Antibody recognition of an Rrf2 family protein from Slackia

A surface that mixes acids, bases and exposed backbone is difficult to recognize, because each polar group that a binder covers gives up water and needs a suitable partner in return. This site on an Rrf2 family protein from Slackia posed that problem to an antibody Fv. All structures and binding outcomes described here were computed predictions, and none came from an assay.

Target sequence: MQISTRFTLAVHSLLYIVRFSGDCRVTSKRVAASTGANPVVIRRLFCQLKDAGIIMVEPGVGGASVVKNYDEVTLLDVFRAVESTESNLFAFHDSPNSDCPIGGAIHKILDGELEAAQRALENRLRQTTLQDLLGRLPS

Starting Fv: VH: QVQLVQSGAEVKKPGASVKVSCKASGYTFTSYFIHWVRQAPGQGLEWMGYIQPAIGYAKYNEKFKGKATMTSDTSASTAYMELSSLRSDDTAVYYCARVRLGRVPMDYWGQGTTVTVSS VL: DIVMTQSPSTLSASVGDRVTITCKASQSIDKDLAWYQQKPGKAPKLLISDADTLQSGVPSRFSGSGSGTEFTLTISSLQPDDFATYFCQQPYNTPYTFGQGTKLEIK

Folding the sequences together gives this model.
Amino acid sequence: MQISTRFTLAVHSLLYIVRFSGDCRVTSKRVAASTGANPVVIRRLFCQLKDAGIIMVEPGVGGASVVKNYDEVTLLDVFRAVESTESNLFAFHDSPNSDCPIGGAIHKILDGELEAAQRALENRLRQTTLQDLLGRLPS
Amino acid sequence: QVQLVQSGAEVKKPGASVKVSCKASGYTFTSYFIHWVRQAPGQGLEWMGYIQPAIGYAKYNEKFKGKATMTSDTSASTAYMELSSLRSDDTAVYYCARVRLGRVPMDYWGQGTTVTVSS
Amino acid sequence: DIVMTQSPSTLSASVGDRVTITCKASQSIDKDLAWYQQKPGKAPKLLISDADTLQSGVPSRFSGSGSGTEFTLTISSLQPDDFATYFCQQPYNTPYTFGQGTKLEIK
Repeated sequence: MQISTRFTLAVHSLLYIVRFSGDCRVTSKRVAASTGANPVVIRRLFCQLKDAGIIMVEPGVGGASVVKNYDEVTLLDVFRAVESTESNLFAFHDSPNSDCPIGGAIHKILDGELEAAQRALENRLRQTTLQDLLGRLPS
Repeated sequence: QVQLVQSGAEVKKPGASVKVSCKASGYTFTSYFIHWVRQAPGQGLEWMGYIQPAIGYAKYNEKFKGKATMTSDTSASTAYMELSSLRSDDTAVYYCARVRLGRVPMDYWGQGTTVTVSS
Repeated sequence: DIVMTQSPSTLSASVGDRVTITCKASQSIDKDLAWYQQKPGKAPKLLISDADTLQSGVPSRFSGSGSGTEFTLTISSLQPDDFATYFCQQPYNTPYTFGQGTKLEIK
């Protein structure tokens, strides 16, 4: 798993949907204009957020809305919805030479450290909800 | 059964304030915006703004900034609109209406509150 | 601001007539247009959303059409209950704006 701008775009998109759904029908085109991202990227993010059950999109001339309680959507939920299918921060190199003392031991030595780093990231993202971020928006 | 029930008619003198209430029932209050629309005697409809109860955010038509203050109490499923420094041209019927998050039409309206401002 | 212009301002018609009310927007609003009916002393009632989607419980003699800048509300066979004032409204962008209204009167 590699971290990308998709996470911050997804968070931006969700905040936009909640804040502006009273102003207009919130489409991927409108969100793209706010984020500065290509509409194709935003449409993909909408699909991912919908598949994760965070938003719904009206068929046809689709308007988006958040369908989970805002205090139940964590940054971790958003991260998992839009990042790669593997939730690991680090990729491990393939096929270390098991006949080498270092190559034969590298997984045993390092796996625990990588897992701990991953859990720390996930724990921090789990602590912040969509409701928390909405409360920080300017009036 | 969806209902928006507004507070009763008000007669006020110029310079006074009035607070109109809009109590919602029969639906999840925080899944909708509450919009306010006014209608002066013999006139058309004029959008004043909205409150989003879920986050406490209000947005005003520029014409009514400083005149109207929109708030809500999610525990009471009630929206409020306060009009300050009333003038005779604030005489109107004031409606609340709901709009579902992710949608745009005002699908249910309150019965209206008549505010009369006279000396 | 998006200006919504209705025509005619007043329409006289008889029971059974087919009537058409027109609404023009000062810029494209896609299909983001609603029609409301208002009877004297009553709140407006939503008839049509998204230019052509009939609200539940609204009689099928009502229909809407249009996109972009020009929209119509049609009543295929006017009934006594249909004499009222009709408003179009754009929810495309804030500030939301209404047409000035069309009063449909019995001839």

Binder residues carry H: for the heavy chain or L: for the light chain, and target residues have no prefix. Numbering is sequential along each chain.

In the starting design, the first baseline, H:K59 formed a salt bridge with D23, H:R103 with E58, and both L:D32 and L:D50 with R25. H:F33 rested against S21 and G22, while CDR-H2 reached R19 and Y70, and CDR-L3 met D23 and R30.

1. The design with D to W at position L:32 and T to N at position L:94 was predicted to bind far less strongly, and was set aside. L:D32 had paired with R25, and L:T94 had lain against D23. The new design could not be placed reliably on the target. Trading a salt bridge for a bulky neutral ring was a plausible cause, although neither substitution was tested alone.

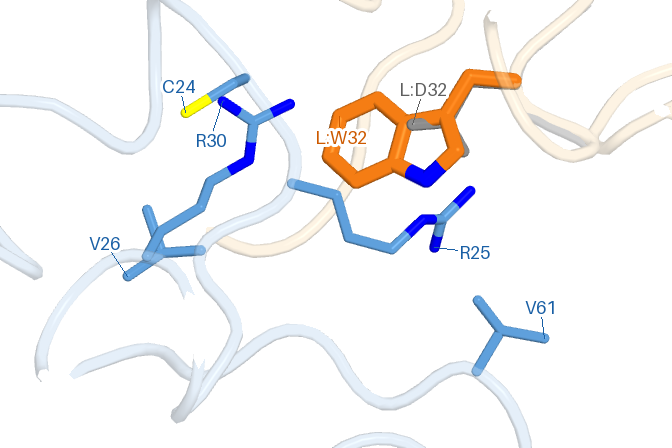
D to W at position L:32, overlaid on the baseline pose near R25, R30 and V61, with the old side chain gray, the new one orange and target residues blue. Only one of the repeated predictions is pictured each time, with dashes for its possible hydrogen bonds; the text follows the consensus of the predictions, so the two can differ.

2. Grafting Y to F at position L:92 onto the baseline left its predicted grip about the same, and the baseline stood. Both residues hydrogen-bonded to R30 through the binder's backbone, which probably explained why the hydroxyl was dispensable.

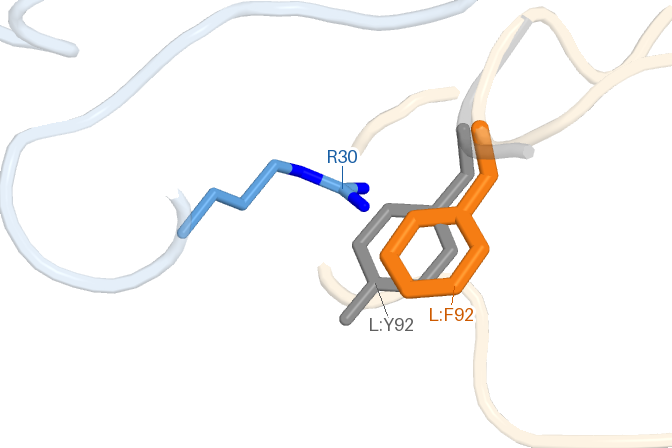
Y to F at position L:92, beside R30.

3. For L to F at position H:101 with Y to W at position L:96, the prediction was better binding, and this design became the baseline. L:Y96 had hydrogen-bonded to the backbone of G22 and D23. Tryptophan gave up the G22 bond but kept both the bond and the packing at D23, where its larger ring may have fitted more closely. Residue H:101 only grazed the target near S65 and Y70, before and after. Neither substitution could be credited separately.

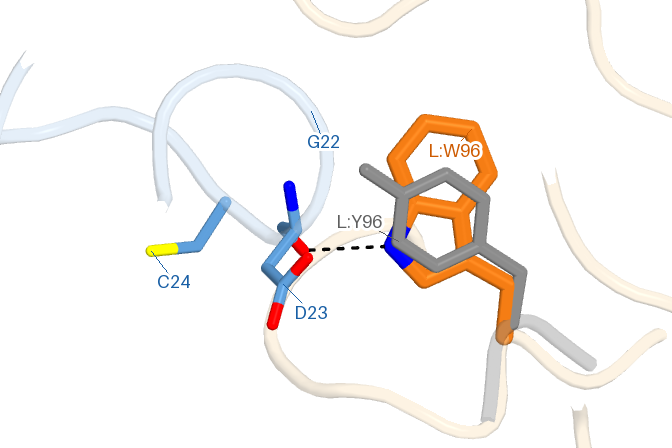
Y to W at position L:96, beside G22, D23 and C24.

4. With Y to F at position H:57 and V to S at position H:104, predicted binding was reduced, and neither was kept. The H:57 ring still lay against R19, but serine did not sustain the valine's packing on C24 and R25. The pose shifted: H:I55 left Y70 for R19 and L134, H:T30 bonded to Q131, and packing was lost between H:F33 and S21 and between H:R103 and E58. The valine may have steadied the Fv, though the missing H:57 hydroxyl could also have mattered.

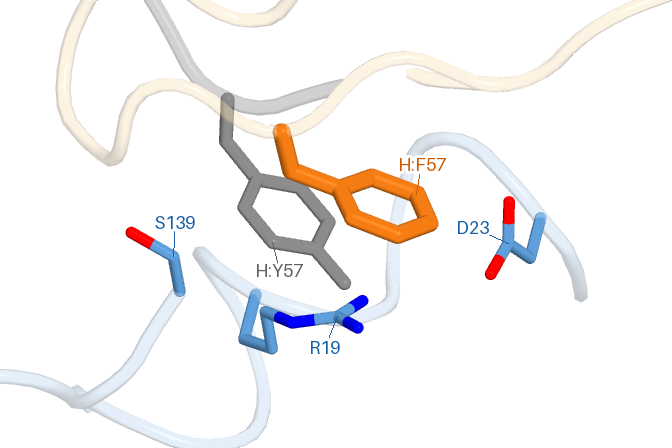
Y to F at position H:57, with R19, D23 and S139.

5. Y to F at position L:92, now placed in the baseline from design 3, seemed inconsequential for predicted binding and was not retained. The bond from its backbone to R30 again survived, as expected of an interaction that did not use the side chain.

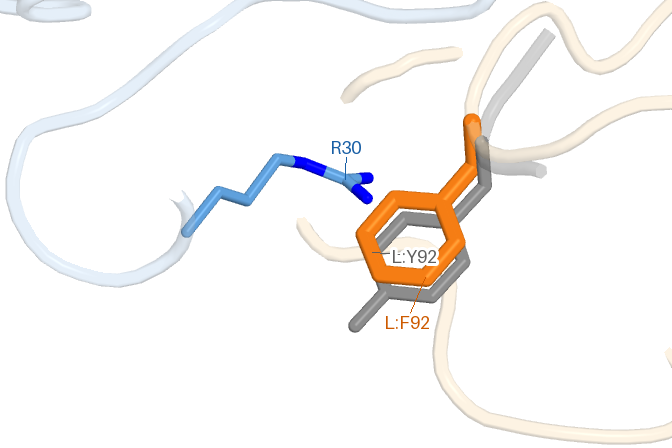
Y to F at position L:92, shown with R30.

6. The design with G to D at position H:102 and V to P at position H:104 was expected to bind about as strongly as the baseline, which stayed. Glycine had only skirted the target, whereas aspartate packed against M56 and made a backbone-to-backbone hydrogen bond with G63, but brought its negative charge close to E58. Proline kept the contact with R25 but not C24. H:R103 lost its packing on E58 and approached the like-charged R25. Gains and penalties may have cancelled.

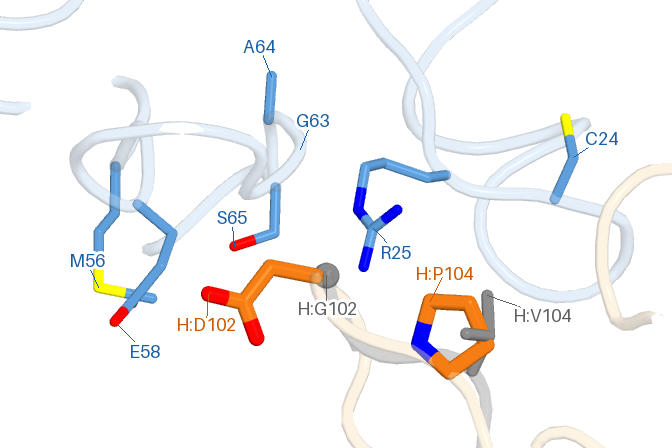
G to D at position H:102 and V to P at position H:104, with C24, R25, M56, E58 and G63.

7. Grafting R to K at position H:100 and Y to K at position L:92 onto the baseline loosened its modelled grip, and both were dropped. Residue H:100 remained marginal, brushing M56 and E58 as arginine and only E58 as lysine. L:K92 kept the backbone bond to R30 but set a positive charge beside that arginine. Repulsion was a likely explanation, although the paired substitutions left it unproven.

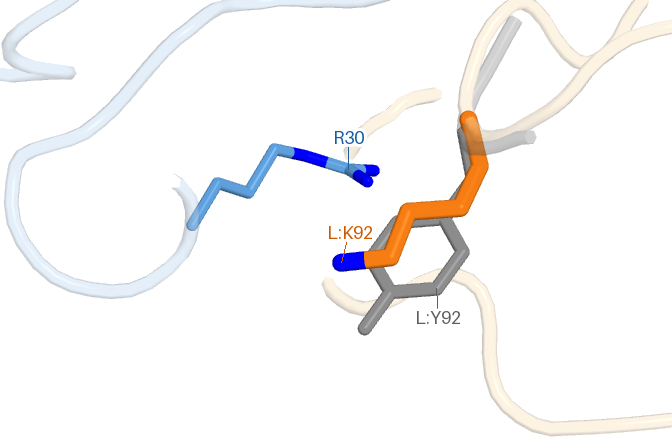
Y to K at position L:92, beside R30.

8. For H to S at position H:35 with W to T at position L:96, the prediction was far worse binding, and the baseline stood. L:W96 had packed against D23 and bonded to its backbone, while H:H35 had lightly touched G22. No dependable arrangement of the complex emerged. Replacing both rings with short side chains may have hollowed out the surface that received these target residues.

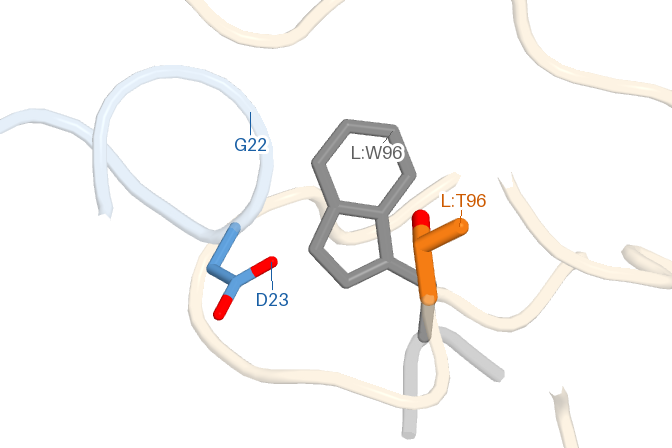
W to T at position L:96, with G22 and D23.

9. With D to S at position L:30 and P to G at position L:91, computed binding was reduced, and the design was set aside. Residue L:30 made no lasting contact in either form, and L:91 stayed at the fringe of D23 and C24, with glycine also grazing R25. On the other chain, however, H:V104 lost its packing against C24 and R25. Exchanging rigid proline for flexible glycine may have weakened the support for neighboring CDR-H3.

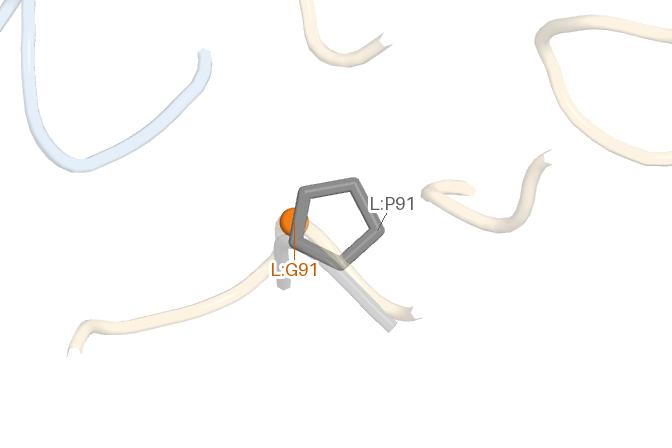
P to G at position L:91, with no target residue near enough to be drawn.

10. Q to R at position H:52 seemed to make little difference to predicted binding and was not carried forward. Glutamine had made only glancing contact with V18 and Y70. Arginine hydrogen-bonded to S21 and Y70, and L:Y92 gained packing on R30. The added contacts did not explain the level outcome, though the cost of desolvating and ordering an arginine may have offset them.

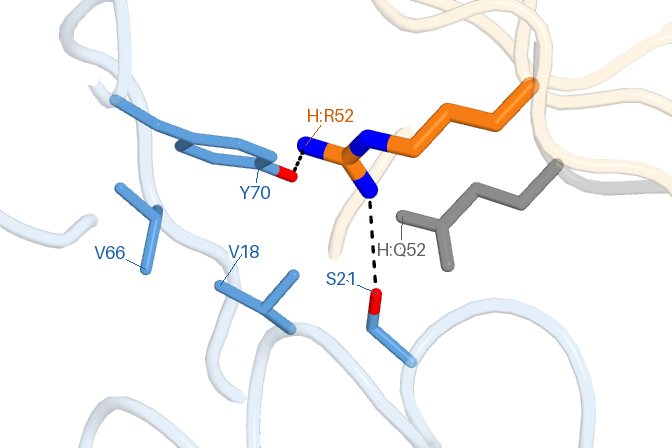
Q to R at position H:52, among V18, S21, V66 and Y70.

11. The design with Y to D at position H:50 and F to L at position H:101 was predicted to bind more strongly and became the baseline. H:Y50 had packed against G22 and D23 and hydrogen-bonded to D23. Aspartate surrendered these contacts and placed a like charge near D23, while the restored leucine, like the phenylalanine, scarcely met the target. The contacts did not account for the gain.

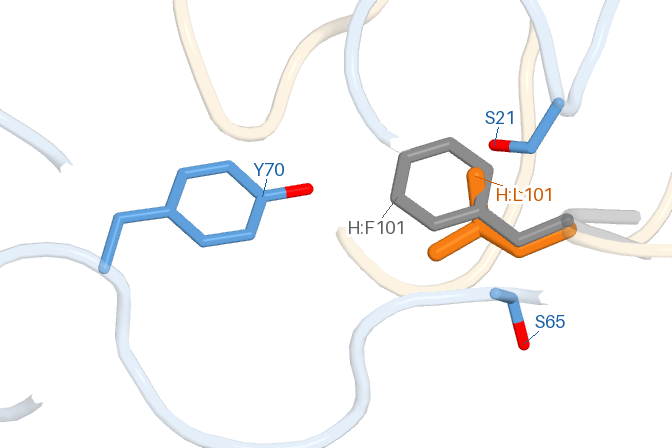
F to L at position H:101, near S21, S65 and Y70.

12. Grafting I to M at position H:55 and G to Y at position H:102 onto the baseline greatly loosened its predicted grip, and neither was kept. H:I55 had rested on Y70, and in this baseline H:G102 had formed a backbone-to-backbone bond with S21. The new complex could not be modelled with confidence. Tyrosine may have been too large for so close an approach, but aspartate had been tolerated there in design 6, and the methionine could have contributed.

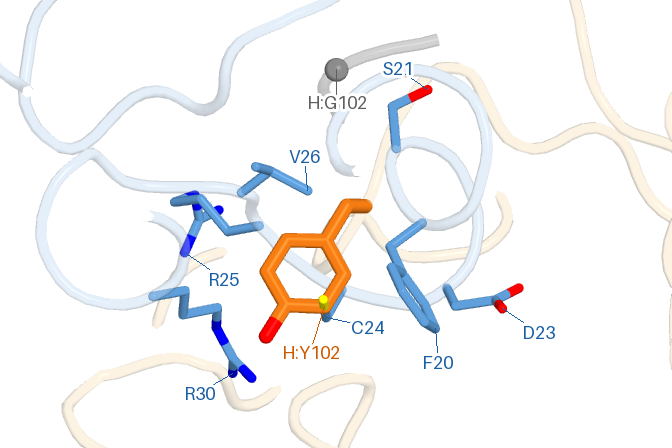
G to Y at position H:102, overlaid on the baseline pose near F20, S21, C24 and R25.

13. For D to Y at position H:50 with Y to E at position L:92, the prediction was far worse binding, and the baseline remained. H:D50 had sat near D23, and the L:Y92 backbone had bonded to R30, but no reliable pose showed what replaced them. Glutamate might have been expected to suit R30, and earlier designs had accommodated H:Y50. Losing the L:92 ring may therefore have compounded any cost of the reversion.

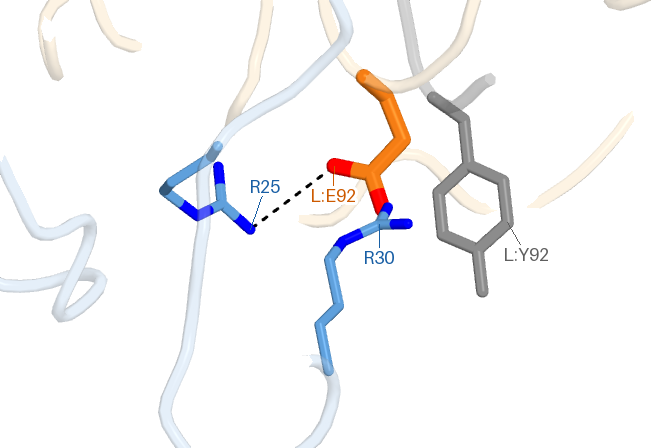
Y to E at position L:92, with R25 and R30.

14. With L to K at position H:101, predicted binding was enhanced, and the substitution was kept. Leucine had only skimmed S21, E58 and S65, whereas lysine hydrogen-bonded to Y70. H:V99 also came to rest against G22. The gain belonged to this lone substitution, probably because a long, flexible donor could reach a polar partner that neither leucine nor phenylalanine could bond to.

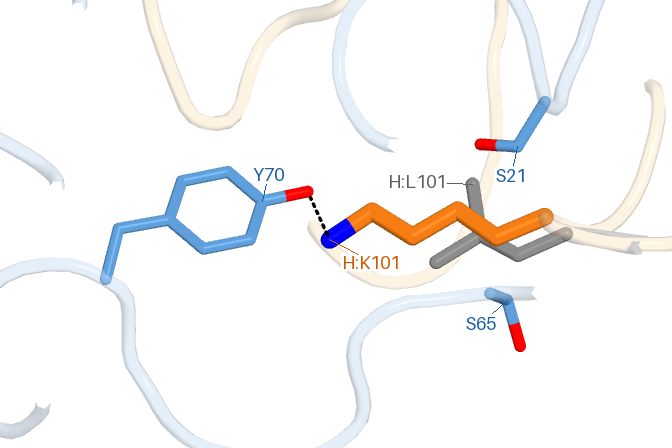
L to K at position H:101, near S21, S65 and Y70.

Design 14 was the best of the series and was predicted to bind far better than the start, with a confidently modelled interface. It carried Y to D at position H:50, L to K at position H:101 and Y to W at position L:96.

Final Fv: VH: QVQLVQSGAEVKKPGASVKVSCKASGYTFTSYFIHWVRQAPGQGLEWMGDIQPAIGYAKYNEKFKGKATMTSDTSASTAYMELSSLRSDDTAVYYCARVRKGRVPMDYWGQGTTVTVSS VL: DIVMTQSPSTLSASVGDRVTITCKASQSIDKDLAWYQQKPGKAPKLLISDADTLQSGVPSRFSGSGSGTEFTLTISSLQPDDFATYFCQQPYNTPWTFGQGTKLEIK

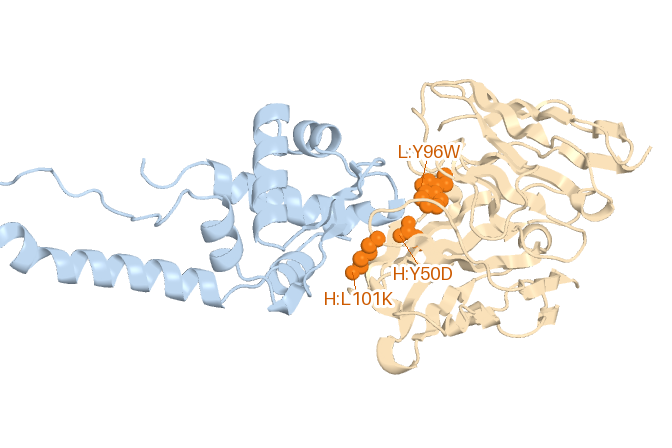
The whole final complex, with the target pale blue, the binder pale orange and the side chains that differ from the start as orange spheres.

The predictions favored a binder that enclosed the target from S21 to R25. In the best design, the rings of H:F33, H:H35 and L:W96 met this stretch, along with the compact H:V99, H:V104 and L:T94 and the backbone of H:G102. Complementary charges lay around them: H:K59 for D23, L:D32 and L:D50 for R25, and H:R103 for E58. H:Y57 covered R19, while H:I55 and the polar H:Q52 and H:K101 met Y70. Lysine at H:101 was the only gain shown in isolation, and the apparent preference for aspartate over tyrosine at H:50 remained unexplained. R30 was held by L:N93 and the backbone of L:92, where tyrosine and phenylalanine served equally.

The predictions disfavored designs with a charged residue at L:92, a bulky ring at L:32 or H:102, short side chains at H:35 and L:96, serine at H:104 or glycine at L:91. Each of these cautions rested on paired substitutions, so it applied most firmly to the combination tried.